User: A methionine sits on a strand of this target, its greasy side chain part of a site rich in arginines. The target is a restriction endonuclease type IV Mrr domain-containing protein from unclassified Candidatus Bathyarchaeota, and my starting design is a helical, 80-residue minibinder.

Target: MTGEGLEERIARVAEKYGWEVKLRKKHGKRIQDLVLTRRGIVLVIQVKDLSSPASPRDVAQTRKDADEYVRYLLEEVLGVMIVPVLVSRGISEKAMRKARSYGVRHYTPEELEELLK

Starting binder: NPGKRPLTPEEQKEAEAELTKDEAILKEGLRKEYIAMKLIIAAKAAGDEEALAKYEGIAAELYEKNSKVLERFLKTLAKQ

Predicted complex (target, then binder):
Amino acid sequence: MTGEGLEERIARVAEKYGWEVKLRKKHGKRIQDLVLTRRGIVLVIQVKDLSSPASPRDVAQTRKDADEYVRYLLEEVLGVMIVPVLVSRGISEKAMRKARSYGVRHYTPEELEELLK
Amino acid sequence: NPGKRPLTPEEQKEAEAELTKDEAILKEGLRKEYIAMKLIIAAKAAGDEEALAKYEGIAAELYEKNSKVLERFLKTLAKQ
């Protein structure tokens, strides 16, 4: 395949447009796929780079990753907005209902890239 | 700012004011989403189907409203 995964592609776009980028860094007990920070907003992103739609388990995992990042940050930095983000090409109806309940935003890679520009 | 014209000083001031306003809305809105999520989890654990439906409705409303504000915040941020 290419030498650039989907996380790296999104990271490159984010960096170009002024975001602080943390790629596959460990915070607490979990490794976050991608963390983007700018102007007090922090996107804690799980990227699913498979053809199958995102599942309710993926949504739950995205929330857990963001909660661990928040717990870590409270020891370091206050006053930021933490937004859990699930990136995938599709999402099942059941997963989308869970995303609304868990406050997880879903975007395709292209949708997220456009919001970052 | 690749591919974008610089903002005038007036436009910069307007953008920063909009970001500040939307930041306050988002902080409160996201806090409410988190509370609604906790209530949903508790209702599921209690087997309280009526409460679950109520809180899922509240969470969905918050989600839609706050998603619009979030996207507006990000769009304004991109201007800078």
């Amino acid at each position: 395949m290419t030498g650039e995964g989907l996380e790296e592609r999104i990271a490159r776009v984010a960096e170009k447009y002024g975001w602080e980028v943390k790629l596959r860094k460990k915070h607490g007990k979990r490794i976050q796929d991608l963390v983007l920070t700018r102007r007090g907003i922090v996107l804690v992103i799980q990227v699913k780079d498979l053809s199958s739609p995102a599942s309710p388990r993926d949504v739950a995992q995205t929330r857990k990753d963001a909660d661990e990042y928040v717990r870590y940050l409270l020891e370091e930095v206050l006053g930021v907005m933490i937004v859990p983000v699930l990136v995938s090409r599709g999402i099942s109806e059941k997963a989308m209902r869970k995303a609304r309940s868990y406050g997880v935003r879903h975007y395709t890679p292209e949708e997220l890239e456009e919001l970052l520009k | 700012n690749p591919g974008k014209r610089p903002l005038t000083p007036e436009e910069q001031k307007e953008a920063e004011a909009e970001l500040t306003k939307d930041e306050a809305i988002l902080k409160e809105g996201l806090r409410k989403e988190y509370i609604a999520m906790k209530l949903i989890i508790a209702a599921k654990a209690a087997g309280d189907e009526e409460a679950l439906a109520k809180y899922e409705g509240i969470a969905a409303e918050l989600y839609e409203k706050n998603s619009k504000v979030l996207e507006r915040f990000l769009k304004t941020l991109a201007k800078q």

How should I read your answers about changes to the binder?

Reply: Every structure and binding effect here is computed, not measured. Each variant is made from the running best, initially your starting design, and compared with it.

User: Will phenylalanine in place of Glu23 and glutamate in place of Lys27 let the binder engage the target more strongly?

Reply: Yes, more strongly, the predictions say. In the first helix, position 23 trades a salt bridge with target Arg39 for packing against target Gly40, Ile41 and Val80, while still meeting target Met81, which position 27 now only grazes. Covering this nonpolar patch plausibly helps, though neither change is tested alone. Both carry forward.

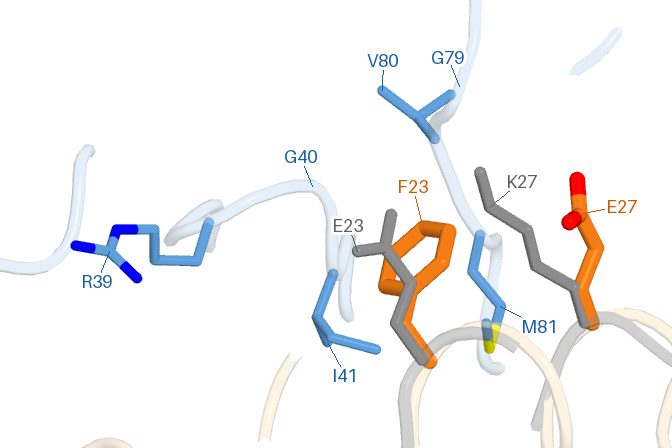
Phenylalanine in place of Glu23 and glutamate in place of Lys27 near target Gly40 and Met81, with old side chains gray, new ones orange and target residues blue. Only one of the repeated predictions is pictured each time, with dashes for its possible hydrogen bonds; some don't hold up in repeat predictions, and the text doesn't count them.

User: Do methionine in place of Phe23 and phenylalanine in place of Tyr34 raise, lower or preserve binding?

Reply: They lower predicted binding, so both are dropped. Binder Met23 misses target Val80, and position 34, also in the first helix, loosens against target Arg63. A flexible chain may cover the patch less well than a ring, but either change could be responsible.

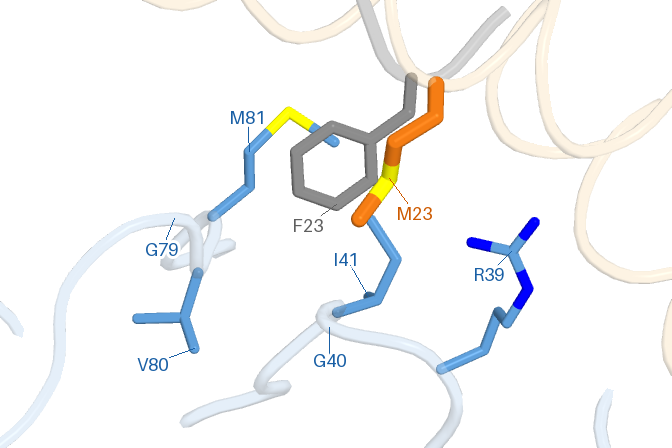
Methionine in place of Phe23, near target Gly40, Val80 and Met81.

User: Is the binder worse than the running best with asparagine in place of Glu27 and alanine in place of Leu77?

Reply: No, it is predicted to bind about the same. Position 27 still skims target Met81. In the second helix, Ala77 gives up packing against target Trp19, Arg38 and Arg39 but retains its backbone hydrogen bond to Arg38. Binder Leu70 and Leu74 reach target Ile41, perhaps compensating. The running best stands.

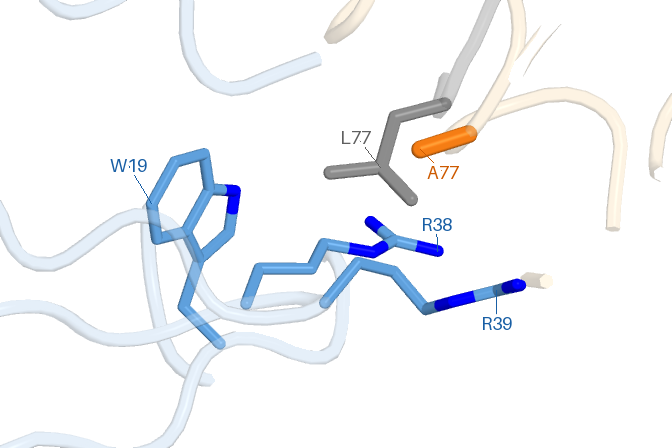
Alanine in place of Leu77, near target Trp19, Arg38 and Arg39.

User: In what direction, if any, would aspartate in place of Gln12 and threonine in place of Leu77 move binding?

Reply: Predicted binding stays put, and neither is kept. Position 12, in the first helix, loses only a faint contact with target Arg39. Binder Thr77 leaves target Trp19 but hydrogen-bonds to target Arg38 and rests against Arg39, so a small residue again seems tolerable.

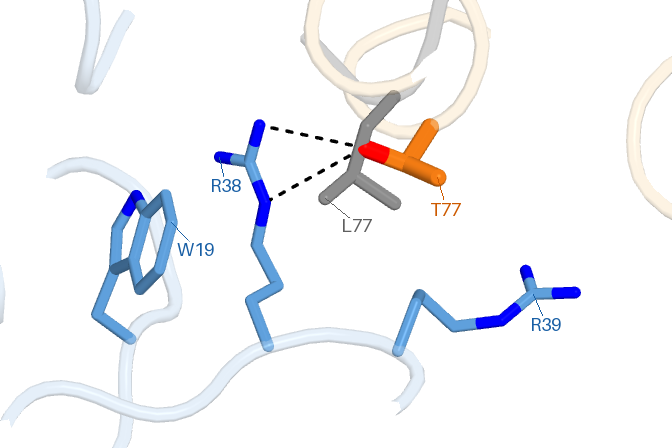
Threonine in place of Leu77, near target Trp19, Arg38 and Arg39.

User: Will alanine in place of Lys4 and tyrosine in place of Phe73 make the binder hold on more strongly?

Reply: No, about as strongly, as modelled. The binder's opening loop loses a hydrogen bond to the backbone of target Lys117. In the second helix, Tyr73 stays against target Ile41 and adds a hydrogen bond to the backbone of target Arg39. These may cancel, or both may matter little. Neither change is kept.

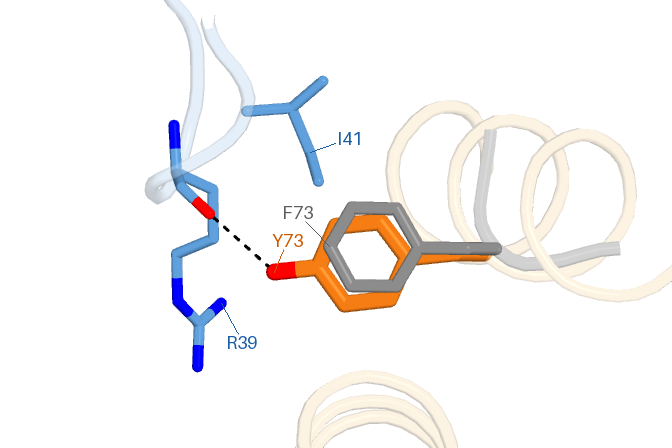
Tyrosine in place of Phe73, near target Arg39 and Ile41.

User: Tell me whether tyrosine in place of Phe23 and valine in place of Ile40 raise, lower or preserve binding.

Reply: They preserve computed binding. Binder Tyr23 still covers target Gly40 and Met81, exchanging its other packing for a hydrogen bond to the backbone of target Gly79. Further along that helix, the shorter Val40 hardly reaches target Ser101. Either ring appears acceptable at 23, and the running best is unchanged.

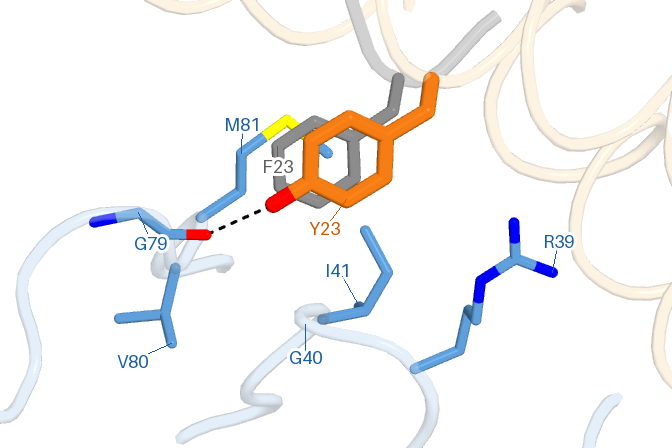
Tyrosine in place of Phe23, near target Gly40, Gly79 and Met81.

User: Is it a worse binder with leucine in place of Glu16 and serine in place of Ile40?

Reply: No, expected binding is about the same. The first helix loses a salt bridge to target Arg39 and most of position 40's contact with target Ser101. New packing, including binder Ala59 against that serine, may offset the losses. Neither change carries forward.

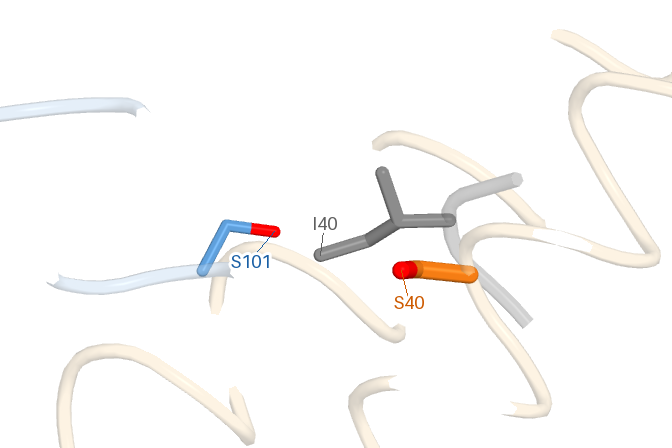
Serine in place of Ile40, near target Ser101.

User: Which way, if any, would proline in place of Glu71 and tyrosine in place of Phe73 move binding?

Reply: Upward, by prediction, making this the running best. Binder Tyr73 again hydrogen-bonds to the backbone of target Arg39, while Pro71, in the same helix, only brushes target Leu115. The earlier Tyr73 variant brings no gain, so proline may contribute, perhaps by bending the helix, but its own contacts don't explain the result.

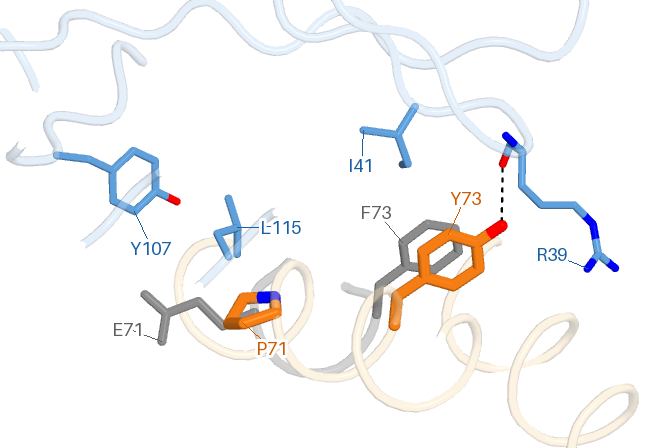
Proline in place of Glu71 and tyrosine in place of Phe73, near target Arg39, Ile41 and Leu115.

User: Will arginine in place of Gly3 and aspartate in place of Asn66 strengthen engagement?

Reply: No, predicted strength is about the same. Binder Arg3, in the opening loop, finds no lasting partner, just like the glycine. Position 66, in the second helix, remains at the fringe of target Arg105, forming no salt bridge despite its new charge. Both are set aside.

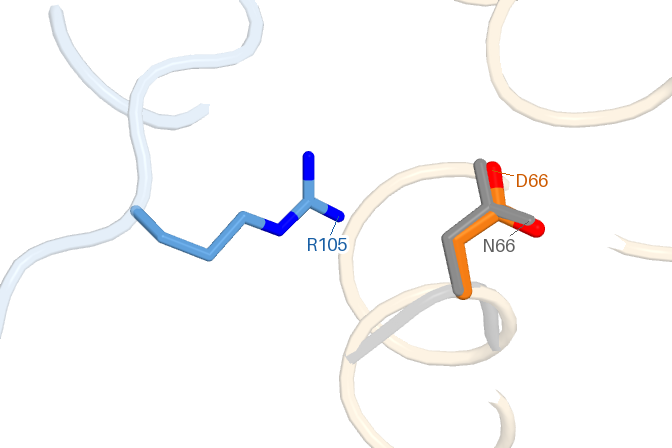
Aspartate in place of Asn66, near target Arg105.

User: Do glutamine in place of Glu27 and tyrosine in place of Glu64 raise, lower or preserve binding?

Reply: They lower it in the predictions, and neither is kept. Binder Gln27 lies against target Met81 as the glutamate does, while position 64, in the second helix, loses its light touch on target Arg100. Contacts explain little here; removing negative charges near an arginine-rich surface may be the cost.

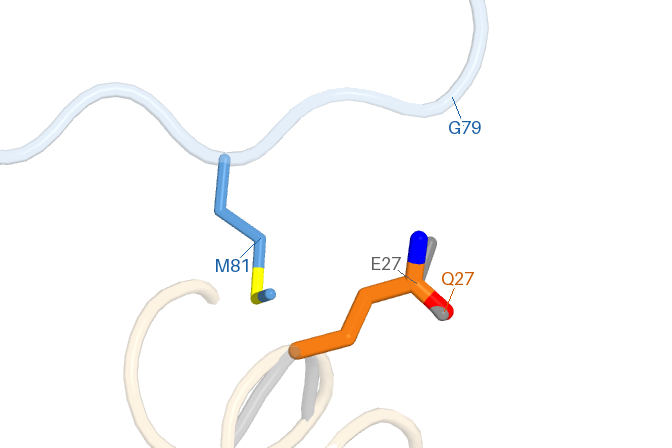
Glutamine in place of Glu27, near target Gly79 and Met81.

User: Is the binder worse with glutamate in place of Tyr34 and leucine in place of Gln80?

Reply: No, it is predicted to bind better, and both changes join the running best. Binder Glu34 turns packing against target Arg63 into a salt bridge, while the terminal Leu80 gives up a hydrogen bond to target Arg39. Charge pairing is a plausible reason, though this variant doesn't isolate it.

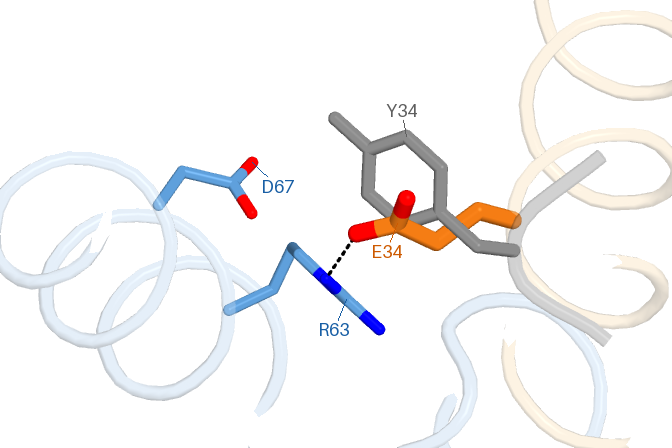
Glutamate in place of Tyr34, near target Arg63 and Asp67.

User: In what direction, if any, would asparagine in place of Glu64 and lysine in place of Leu77 shift binding?

Reply: Downward, as computed, so the running best stays. Position 64 still grazes target Arg100, now uncharged. Binder Lys77 loses leucine's packing against target Arg38 and Arg39, and binder Glu16 loses its salt bridge to the latter. Those arginines may repel lysine.

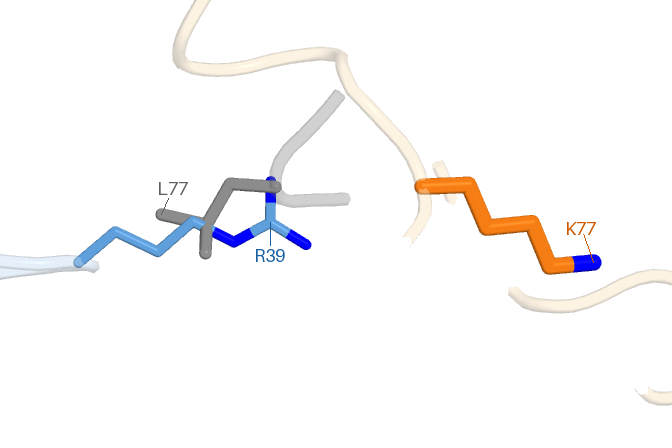
Lysine in place of Leu77, near target Arg39, with the old binder laid onto the new pose.

User: Will isoleucine in place of Phe23 and glutamine in place of Ala59 let the binder engage more strongly?

Reply: No, far less strongly, according to the predictions. Binder Ile23 keeps target Met81 but loses target Gly40 and Gly79, and binder Glu34's salt bridge disappears. In the second helix, Gln59 adds hydrogen bonds to the backbone of target Arg100 and Ser101 without rescuing the variant. A branched chain may fit over glycines less well than a flat ring. Both changes are dropped.

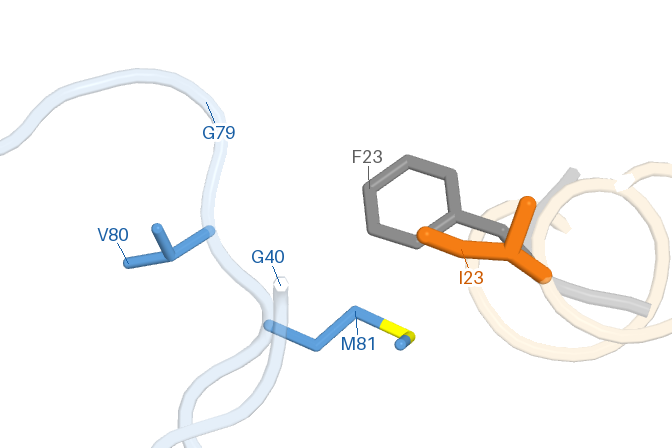
Isoleucine in place of Phe23, near target Gly40, Gly79 and Met81.

User: Would isoleucine in place of Glu27 and lysine in place of Glu56 raise, lower or preserve binding?

Reply: They lower modelled binding and are not kept. Binder Ile27 adds target Gly79 to its contact with Met81, and position 56, in the second helix, still only skims target Ser101. However, binder Glu34 loses its salt bridge to target Arg63. A more positive binder may suit this site less well.

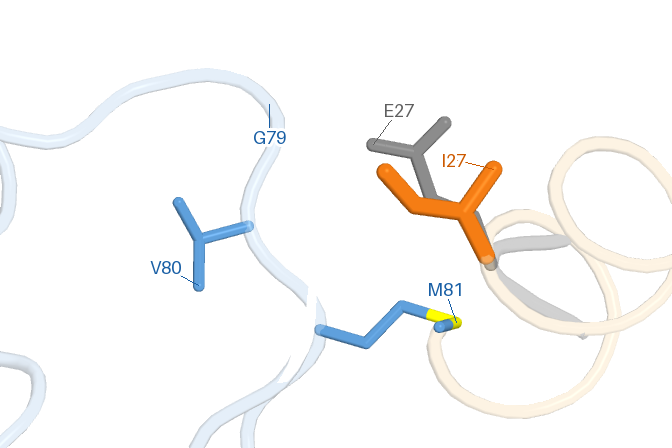
Isoleucine in place of Glu27, near target Gly79, Val80 and Met81.

User: Is the binder worse than the running best with tryptophan in place of Phe23 and lysine in place of Met37?

Reply: Yes, its predicted binding is far worse. Binder Trp23 keeps target Gly40 and Met81, exchanging target Gly79 for Ile41 and Val80. In the same helix, Lys37 retains methionine's packing against target Arg63 and Tyr102 and pairs with target Asp67, but brings positive charge close to that arginine. Repulsion, the larger ring or both could be responsible. Neither is kept.

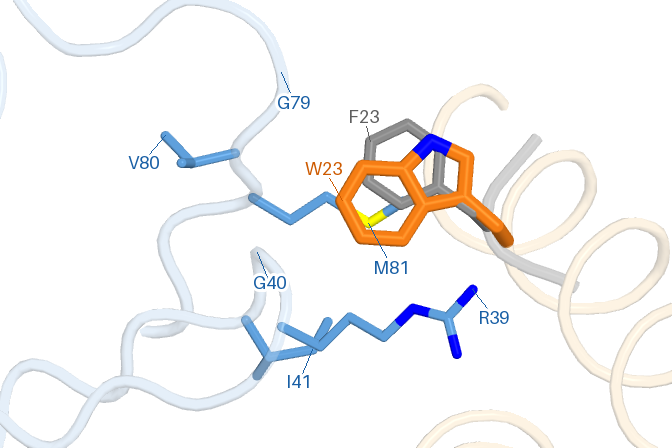
Tryptophan in place of Phe23, near target Gly40, Ile41, Val80 and Met81.

User: Which way, if any, does binding go with asparagine in place of Phe23 and tyrosine in place of Ala78?

Reply: Downward, in the predictions. The binder's small, polar Asn23 leaves target Gly40 and Gly79 and scarcely reaches Met81. Binder Tyr78, late in the second helix, gains packing against target Tyr17 and Arg38, apparently too little to replace the lost ring. The running best holds.

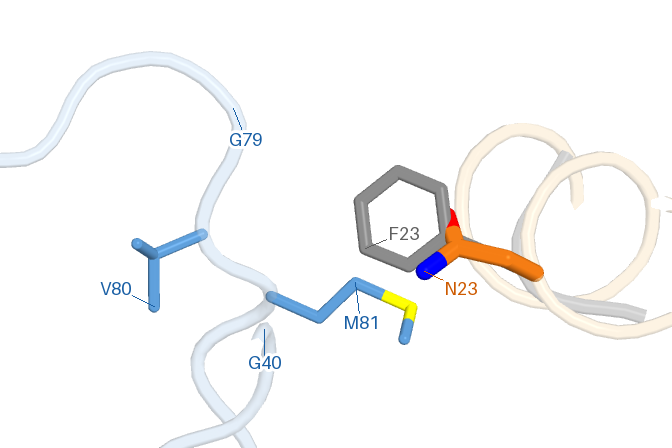
Asparagine in place of Phe23, near target Gly40, Gly79 and Met81.

User: Will asparagine in place of Glu56 and tryptophan in place of Leu77 give stronger engagement?

Reply: No, it is expected to be far weaker, so both are discarded. Binder Asn56 gains a hydrogen bond to target Ser101. Binder Trp77 keeps target Arg39 but loses Arg38, and binder Glu16's salt bridge breaks. The bulky ring may unsettle this end of the interface, though a negative charge is also lost.

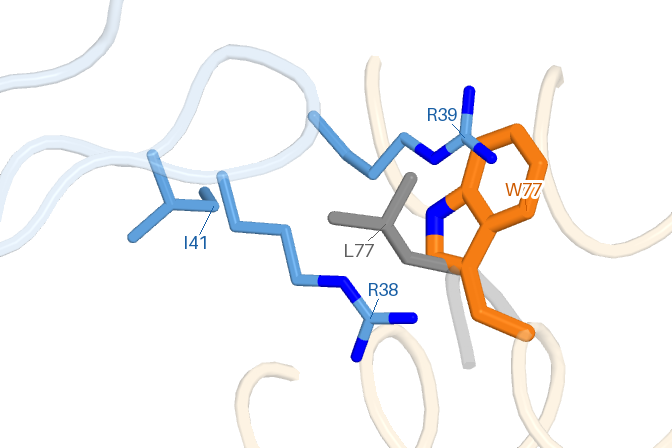
Tryptophan in place of Leu77, near target Arg38, Arg39 and Ile41.

User: Do leucine in place of Met37 and glutamate in place of Tyr63 raise, lower or preserve binding?

Reply: They lower predicted binding greatly, and neither is kept. The binder cannot be placed reliably, so its new contacts are unknown. In the running best, Met37 meets target Arg63 and Tyr102, while second-helix Tyr63 nestles among target Met96, Ala99, Arg100, Gly103, Val104 and Arg105, hydrogen-bonding to the last two. Putting a charge in that ring's place is the likelier cause, though unproven.

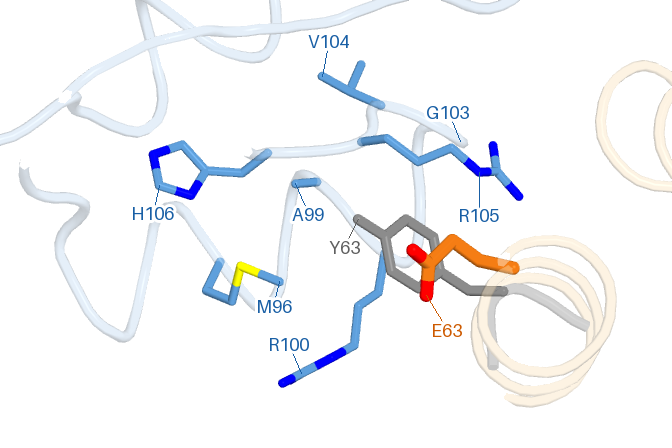
Glutamate in place of Tyr63, with target Met96, Arg100, Val104 and Arg105.

User: Which design is best overall?

Reply: The one carrying Phe23, Glu27, Glu34, Pro71, Tyr73 and Leu80. It is predicted to bind far better than the start, with a confidently modelled interface.

Final binder: NPGKRPLTPEEQKEAEAELTKDFAILEEGLRKEEIAMKLIIAAKAAGDEEALAKYEGIAAELYEKNSKVLPRYLKTLAKL

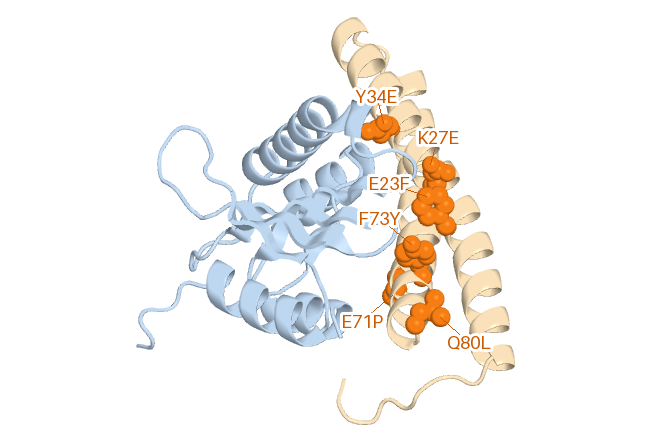
The final complex, with the target pale blue, the binder pale orange and side chains that differ from the start as orange spheres.

User: What does this target want from a binder?

Reply: The predictions favor two aromatic anchors, although paired changes make each assignment an inference. One is phenylalanine or tyrosine at binder position 23, over target Gly40 and Met81. The other is binder Tyr63, beside target Val104 and Arg105.

Around them, the favored design pairs binder Glu33 and Glu34 with target Arg105 and Arg63, respectively, and keeps the binder's uncharged Met37 against target Tyr102. Binder Tyr73 and Leu74 cover target Ile41, and leucine or something smaller suits binder position 77.

The predictions disfavor variants with a nonaromatic residue or tryptophan at binder position 23, lysine at 37, glutamate at 63, or lysine or tryptophan at 77. They also favor retaining binder Glu56 and Glu64 near this arginine-rich surface.